# Substitutions in a minibinder against a DUF6527 family protein

The target is a DUF6527 family protein from Pseudomonadota: MLPPRRITIVEADTPPLRLPWRNLVLAREGNEDWAVAFRCPCGCGTRLELMVLQEVKPNWSISIEQGGRPTLSPSIWLKSGCKSHFWLRNGKVIWI

Starting binder: MFVEFYEEEEEDGSITFRAEILDENGKKVGPPIIMQMPEGKLSKEEKEEAKKIYKKRFLKIVEKALKALEQ

The two are predicted to dock like this:
Amino acid sequence: MLPPRRITIVEADTPPLRLPWRNLVLAREGNEDWAVAFRCPCGCGTRLELMVLQEVKPNWSISIEQGGRPTLSPSIWLKSGCKSHFWLRNGKVIWI
Amino acid sequence: MFVEFYEEEEEDGSITFRAEILDENGKKVGPPIIMQMPEGKLSKEEKEEAKKIYKKRFLKIVEKALKALEQ
């Protein structure tokens, strides 16, 4: 029922501390994408920050699809806390 | 306030850096902050170097959160 999640870009090397309810924030400084931050989709409130900077390996892959809809790779898996395990693909959370 | 830091290896080989902020009585303040490093095909030395980069950035995020809470 909810719309796909979208990603917004901020001019910074670090995503803001305050995050939107559902959407992701990509920190881009010049030509470099640094990190993506968002609240865990389970609703626990946990801030997830994933580094996407190409100079740092290993890193997360992000692509921005039509309509500003993010795809992250690989999946996110937390074995403690909320124990969420999901893909984010084309702005949609796919639970595992 | 003080912070407890954790480093955990997940089922898929990724590494989770987690911080929990605690008040003076040891009670958790807000939800945790997490940064993950995905699994990669790295030598032991390369993995340790990557973890240093991740930890440095992770500390920056946690320090910002602490500053906001102490306002």
């Amino acid at each position: 029922m909810l719309p796909p999640r979208r990603i917004t870009i901020v001019e910074a090397d670090t995503p803001p501390l305050r995050l939107p309810w559902r959407n992701l924030v990509l920190a881009r400084e010049g030509n470099e994408d640094w990190a993506v931050a968002f609240r865990c989709p389970c609703g626990c409130g946990t801030r997830l920050e994933l580094m996407v900077l190409q100079e740092v390996k290993p890193n997360w892959s992000i692509s921005i699809e039509q309509g500003g809809r993010p795809t992250l790779s690989p999946s996110i898996w937390l074995k403690s806390g909320c124990k969420s395990h999901f893909w984010l693909r084309n702005g949609k959370v796919i639970w595992i | 306030m003080f912070v407890e830091f954790y480093e955990e290896e997940e089922e898929d080989g990724s590494i989770t850096f987690r911080a929990e902020i605690l008040d003076e009585n040891g009670k958790k303040v807000g939800p945790p902050i997490i940064m993950q490093m995905p699994e990669g095909k790295l030598s032991k030395e390369e993995k340790e170097e990557a973890k240093k980069i991740y930890k440095k950035r992770f500390l920056k995020i946690v320090e910002k959160a602490l500053k906001a809470l102490e306002q």

All structures and changes in binding described here are computed predictions, and none has been checked by measurement.

## I34L and Q36L

What happens when two positions in the binder's third strand become leucine?

The pair is predicted to improve binding over the starting design, so this candidate becomes the reference, the design on which further substitutions are made and judged. Binder Leu34 keeps isoleucine's contacts. Binder Leu36 gives up glutamine's hydrogen bond to the backbone of target Trp77, but meets target Leu50 and pairs its backbone with target Glu49. Longer strand pairing and better hydrophobic packing may explain the gain.

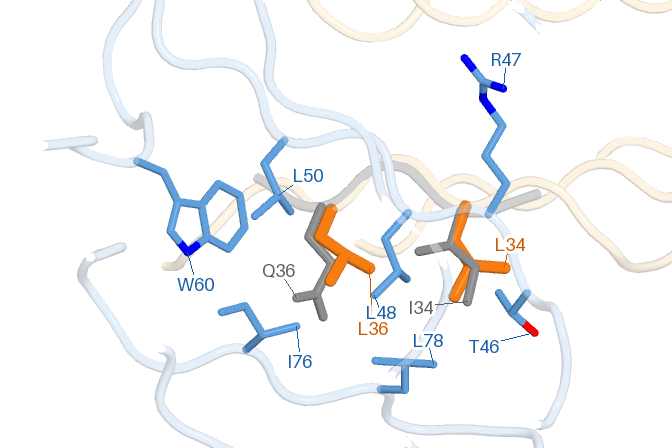
I34L and Q36L near target Leu48, Leu50 and Trp60, with old side chains gray, new ones orange and target residues blue. These views use one predicted model apiece and draw its polar contacts as dashes; only those that persist from model to model count as bonds in the text.

## G30L and M35Y

How does the binder fare with a loop leucine and a third-strand tyrosine?

Binding is predicted to improve, and both substitutions enter the reference. Binder Met35 lies against target Glu49, whereas tyrosine also hydrogen-bonds to it and reaches target Met51. Binder position 30 makes no lasting contact before or after, though an indirect contribution remains possible.

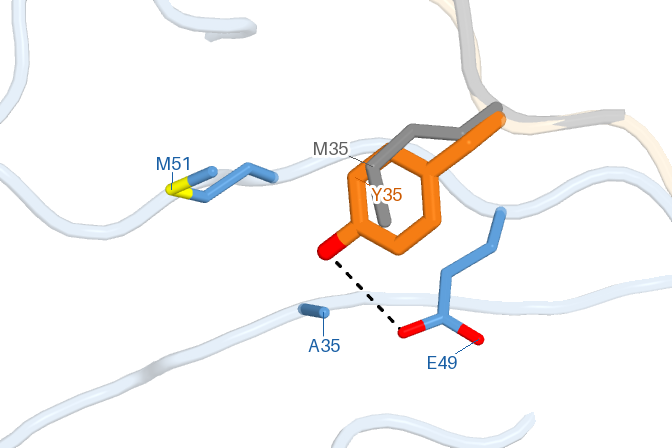
M35Y beside target Ala35, Glu49 and Met51.

## E8D and R57F

What follows from shortening a first-strand acid and making a helix arginine aromatic?

This candidate is predicted to impair binding and is dropped. Binder Phe57 rests on target Trp34 and Met51, but cannot reproduce arginine's salt bridge to target Glu49 or its hydrogen bond to the Asp13 backbone. Binder Asp8 loses glutamate's bond to target Ser80. Either substitution could be responsible.

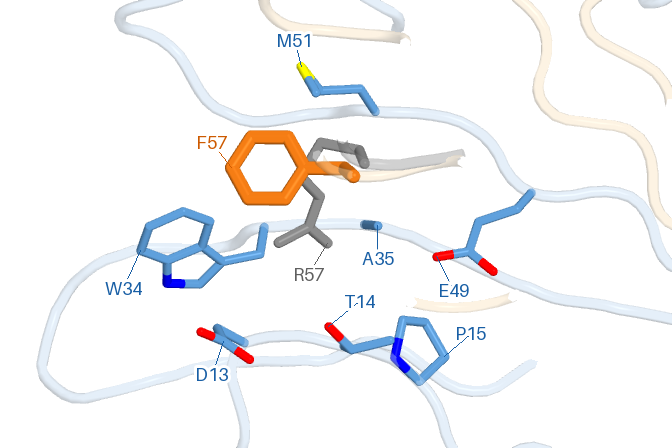
R57F among target Asp13, Trp34, Glu49 and Met51.

## L42Q and I61E

What if hydrophobic residues in a loop and the helix turn polar?

Predicted binding is essentially unchanged, and the reference stays. Binder Gln42 retains target Pro58 and adds Lys57. Binder Glu61 leaves target Leu17 and forms a salt bridge with Arg47, but sits near the target's negative Glu49, so attraction and repulsion may cancel.

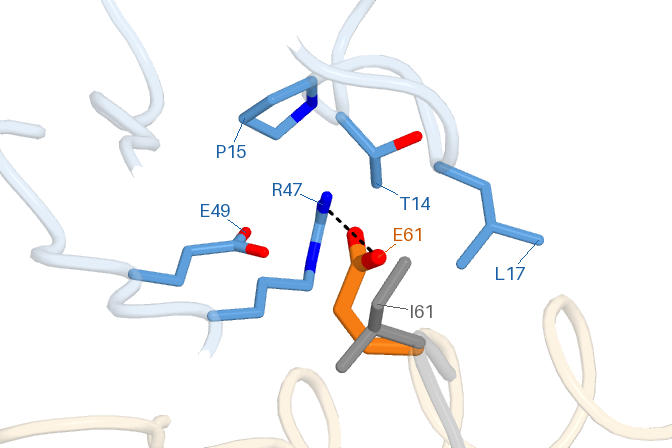
I61E near target Leu17, Arg47 and Glu49.

## R18E and A50E

What do new glutamates in the second strand and helix do?

They are predicted to impair binding severely and are not kept. Binder Glu18 loses arginine's hydrogen bond to target Ser80, while Glu50 presses against target Lys57, which alanine only grazes. The lost bond, added bulk or extra negative charge could each contribute.

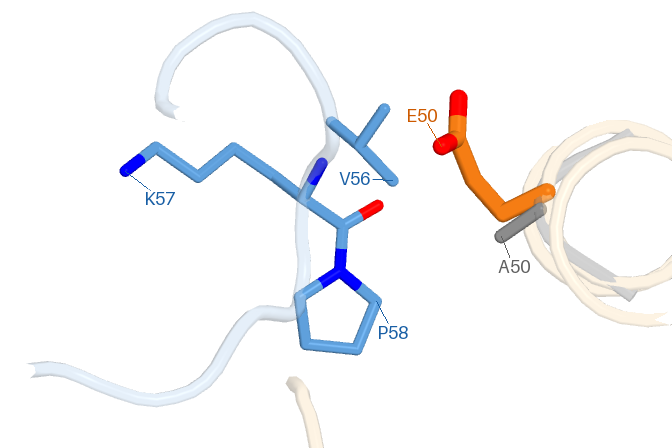
A50E beside target Val56, Lys57 and Pro58.

## L34I and Y35M

Does restoring two of the third strand's starting residues matter?

The reversal is predicted to impair binding, so the reference holds. Binder Ile34 touches the same residues as leucine, while Met35 loses tyrosine's hydrogen bond to target Glu49 and its contact with Met51. At least one of the binder's Leu34 and Tyr35 therefore appears useful.

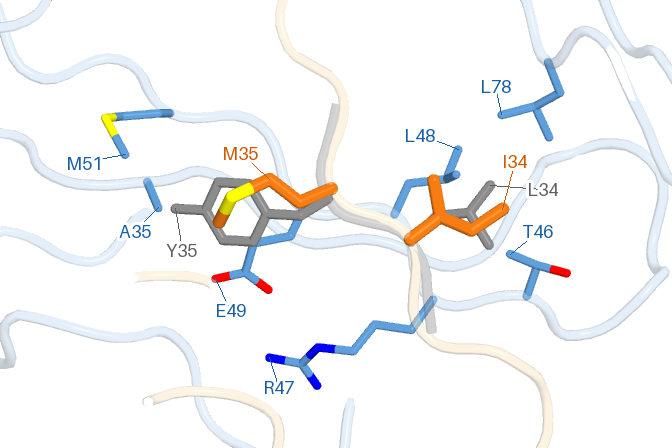
L34I and Y35M near target Leu48, Glu49 and Met51.

## L34M and R57Y

How do a third-strand methionine and a helix tyrosine compare with the reference?

Together they are predicted to impair binding greatly, and are discarded. Binder Met34 keeps the strand pairing but loses target Leu78. Binder Tyr57, like phenylalanine earlier, touches target Trp34 and Met51 without arginine's polar bonds. Poorer packing at position 34 may add to that cost.

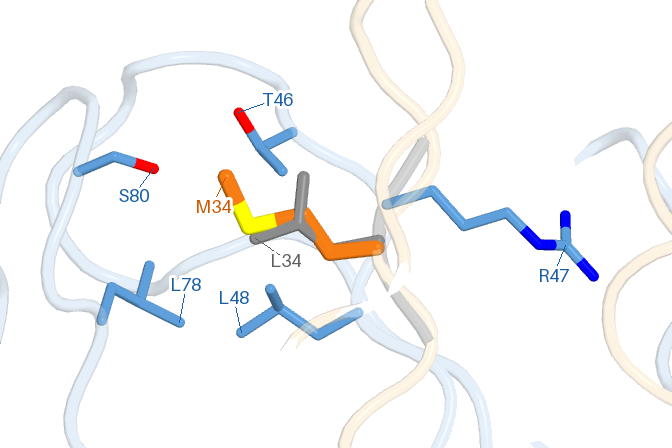
L34M among target Thr46, Leu48 and Leu78.

## E10Q and K64W

What comes of a first-strand glutamine and a helix tryptophan?

Binding is predicted to stay about level, and neither is carried forward. Binder Gln10 extends its contacts from target Lys79 to Trp77 and Leu78. Binder Trp64 covers target Thr14, Pro16 and Leu17, a loop that lysine only brushes. More contact does not necessarily bring a predicted gain.

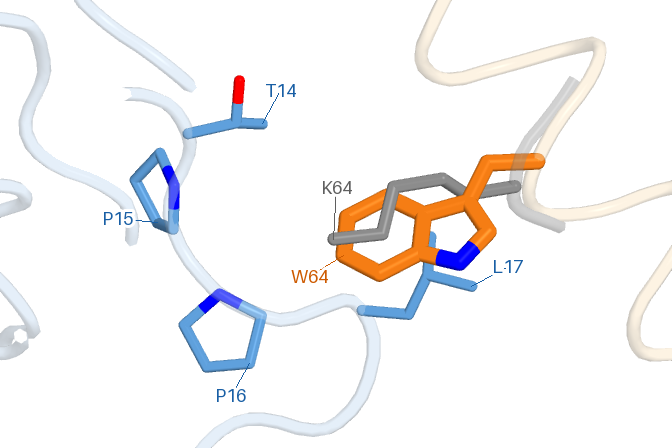
K64W beside target Thr14, Pro15, Pro16 and Leu17.

## R18N and L36Y

What is the effect of asparagine in the second strand with tyrosine in the third?

This candidate is predicted to impair binding sharply and is set aside. Binder Asn18 lacks arginine's bond to target Ser80. Binder Tyr36 exchanges target Leu78 for Ile76 and hydrogen-bonds to the Trp77 backbone, but its ring may fit this hydrophobic site less well than leucine.

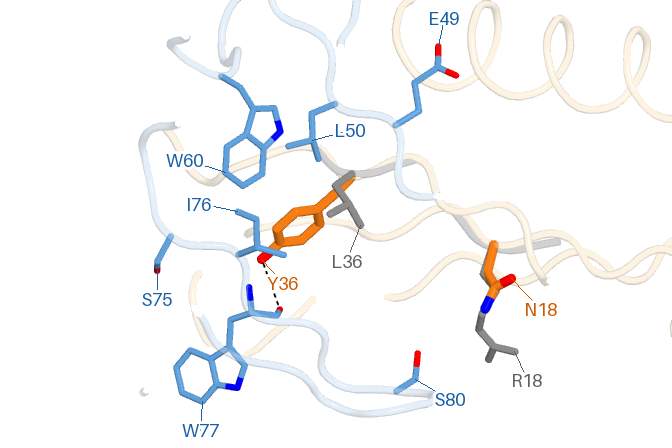
L36Y and R18N with target Leu50, Trp60, Ile76, Trp77 and Ser80.

## P32Q and L36Y

What if the same tyrosine comes with a loop glutamine instead?

The pair is predicted to impair binding, though less severely, and the reference remains. Binder Gln32 adds a hydrogen bond to target Thr46, and binder Tyr36 keeps leucine's partners while adding target Ile76 and Trp77. These gains do not explain the decline, although the shared tyrosine is a suspect.

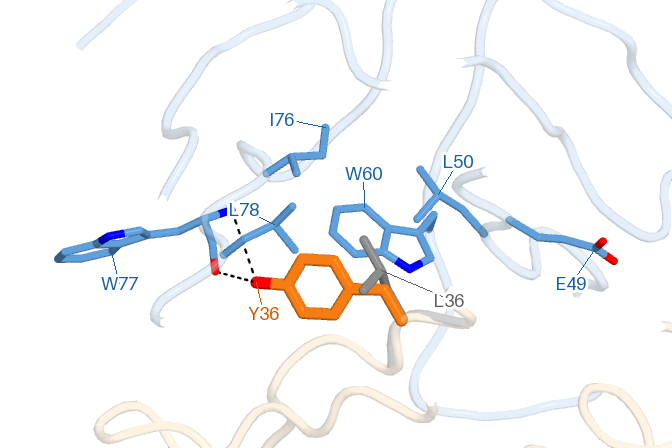
L36Y among target Leu50, Trp60, Ile76, Trp77 and Leu78.

## L36F and A50V

How does the binder respond to larger hydrophobic residues in its third strand and helix?

They are predicted to impair binding strongly, so neither stays. Binder Phe36 adds target Leu48 but loses leucine's backbone hydrogen bonds to Glu49 and Trp60, suggesting that the ring displaces the strand. Binder Val50, like alanine, hardly reaches the target.

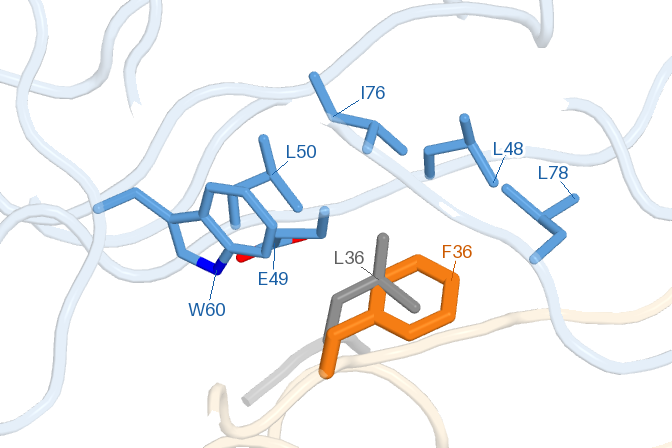
L36F near target Leu48, Glu49, Leu50 and Trp60.

## L34T and Y35I

What do two beta-branched residues do in the third strand?

This candidate is predicted to impair binding and is not retained. Binder Thr34 hydrogen-bonds to target Thr46 but loses Leu78. Binder Ile35 only skims target Glu49 and no longer meets Met51. Such residues generally suit strands, but here they may cover too little of the target.

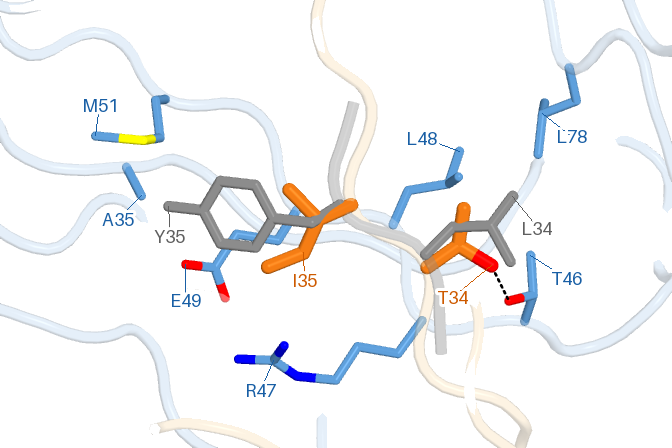
L34T and Y35I with target Thr46, Glu49, Met51 and Leu78.

## P32S and Y35A

What happens with serine in the loop and alanine in the adjoining third strand?

Little change in binding is predicted, leaving the reference in place. Binder Ser32 preserves proline's backbone bond with target Arg47. Binder Ala35 loses tyrosine's hold on target Glu49 and Met51, so either that ring is dispensable or serine compensates in a way the contacts do not show.

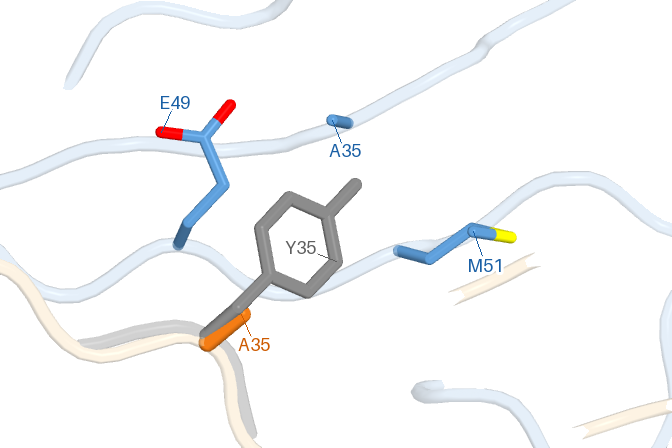
Y35A beside target Ala35, Glu49 and Met51.

## A50Y and K60S

What results from enlarging one helix residue and shrinking another?

The combination is predicted to impair binding heavily and is dropped. Binder Tyr50 leans on target Val56 and Lys57, where alanine makes little contact. Binder Ser60 loses lysine's salt bridge to target Asp13 and hydrogen bond to Thr14. Crowding and lost charge pairing are both plausible causes.

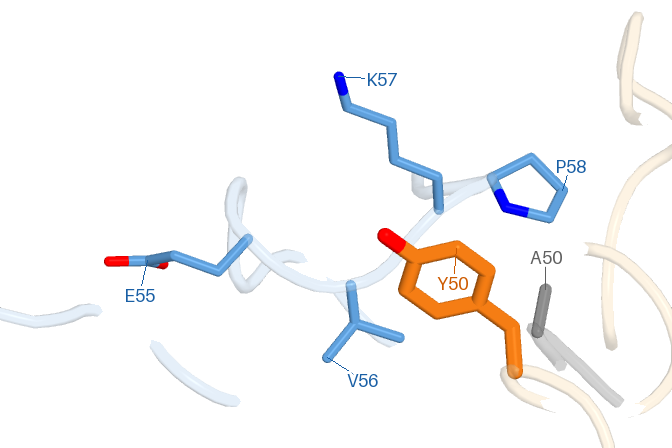
A50Y near target Glu55, Val56, Lys57 and Pro58.

## P32T and G40N

How do polar substitutions in the loops flanking the third strand fare?

They are predicted to improve binding, and this candidate becomes the reference. Binder Thr32 keeps the backbone bond with target Arg47 and adds packing against Thr46. Binder Asn40 settles on target Pro58, which glycine scarcely touches. Either contact may help, even as binder Tyr35 loses its hydrogen bond to target Glu49.

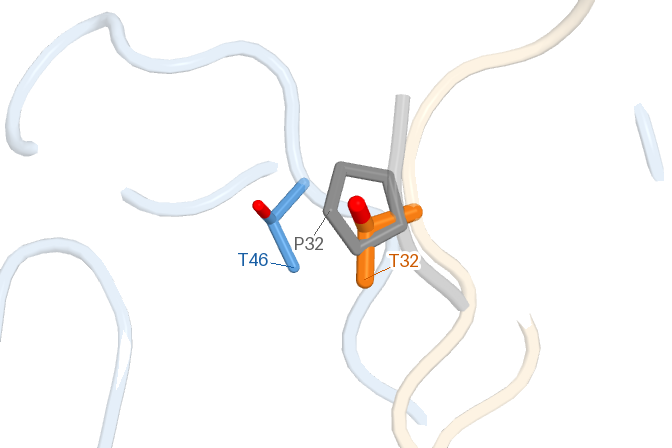
P32T beside target Thr46.

## E11K and R57E

What does reversing one charge in a loop and another in the helix do?

Predicted binding is about the same, and the reference stands. Binder position 11 has no stable target contact either way. Binder Glu57 loses the bond to the target's Asp13 backbone but still lies against Trp34 and Met51, suggesting that this flexible packing matters more than positive charge.

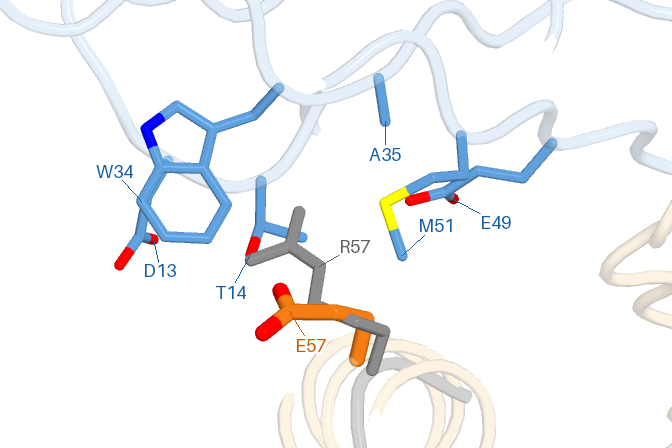
R57E among target Asp13, Trp34, Glu49 and Met51.

## N40W and K60N

What about a loop tryptophan together with a helix asparagine?

These substitutions are predicted to impair binding and are left behind. Binder Trp40 spreads from target Pro58 onto Lys57 and Asn59, while binder Asn60 loses the salt bridge to target Asp13. The parallel with K60S points to that bridge, without clearing the tryptophan.

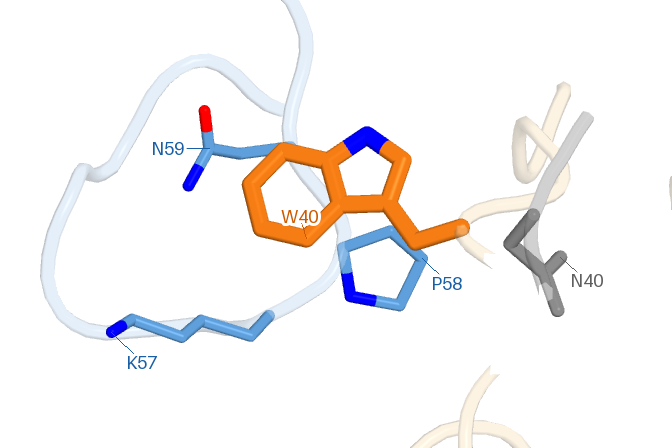
N40W near target Lys57, Pro58 and Asn59.

## L36F and A65G

How does the third-strand phenylalanine behave alongside a helix glycine?

This candidate is predicted to impair binding severely and is discarded. Binder Phe36 gains target Trp77 but loses Leu78 and, again, the backbone bond with Glu49. Binder Gly65 gives up most of alanine's contact with target Leu17 and may also loosen the helix.

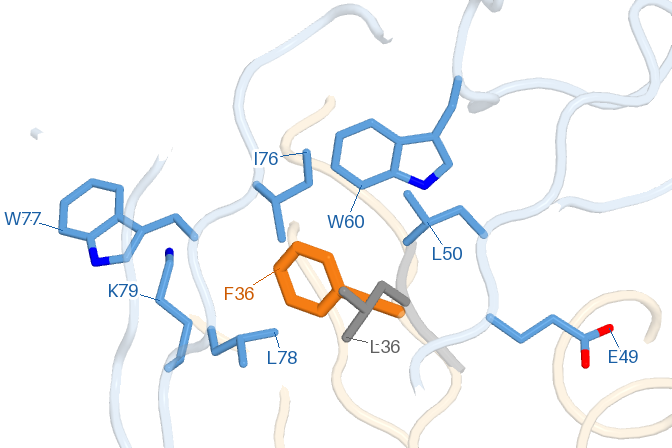
L36F among target Glu49, Trp60, Trp77 and Leu78.

## L36V and N40I

What follows from valine in the third strand and isoleucine in the next loop?

The pair is predicted to impair binding greatly, so the reference is retained. Binder Val36 keeps its backbone bonds and touches target Leu50 but loses Leu78, perhaps because it is shorter than leucine. Binder Ile40 meets target Pro58 as asparagine does, while binder Leu42 loses that contact. The two effects cannot be separated.

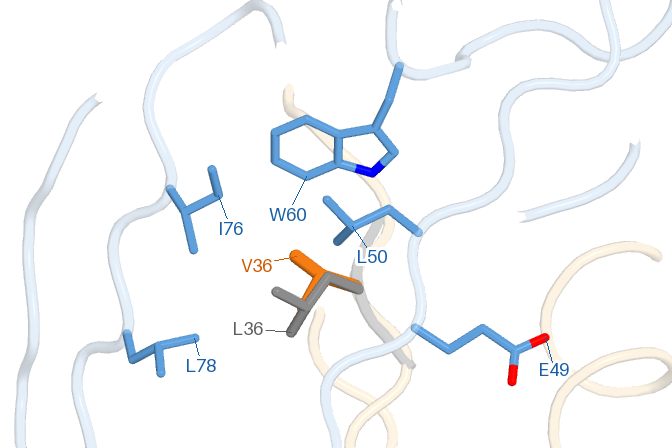
L36V near target Leu50, Trp60 and Leu78.

## The resulting design

The best design overall carries G30L, P32T, I34L, M35Y, Q36L and G40N, which together are predicted to improve binding greatly over the start.

Its sequence is: MFVEFYEEEEEDGSITFRAEILDENGKKVLPTILYLMPENKLSKEEKEEAKKIYKKRFLKIVEKALKALEQ

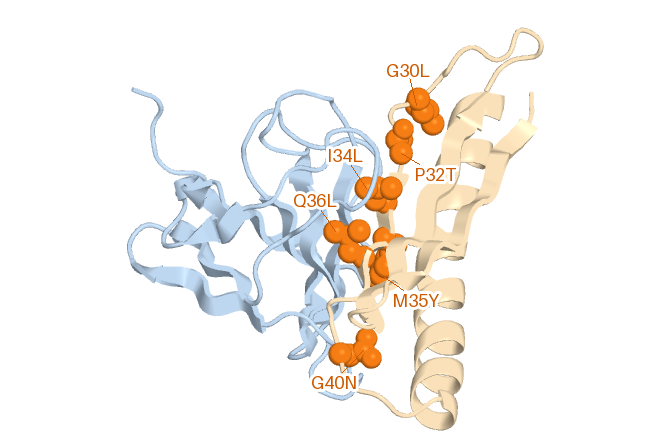
The whole final complex, with the target pale blue, the binder pale orange and side chains that differ from the start as orange spheres.

## What this target wants from a binder

The predictions favor a binder strand whose backbone, at positions 32, 34 and 36, pairs with target Arg47 and Glu49. Because substitutions come in pairs, individual side-chain preferences are inferences. Leucine appears to suit binder positions 34 and 36, against the hydrophobic surface of target Leu48, Trp60 and Leu78. Tyrosine serves at binder position 35, although alanine is tolerated alongside Ser32. In the flanking loops, modest polar residues are favored, with binder Thr32 on target Thr46 and binder Asn40 on target Pro58.

Along the binder helix, the favored pattern is a small Ala50, a flexible arginine or glutamate at 57 against target Trp34 and Met51, and a positive Lys60 opposite target Asp13.

The predictions argue against aromatic residues or valine at binder position 36, larger residues at 50, rings at 57, and replacing the binder's Leu34, Arg18 or Lys60. Extra contacts from bulky side chains are not enough to improve predicted binding.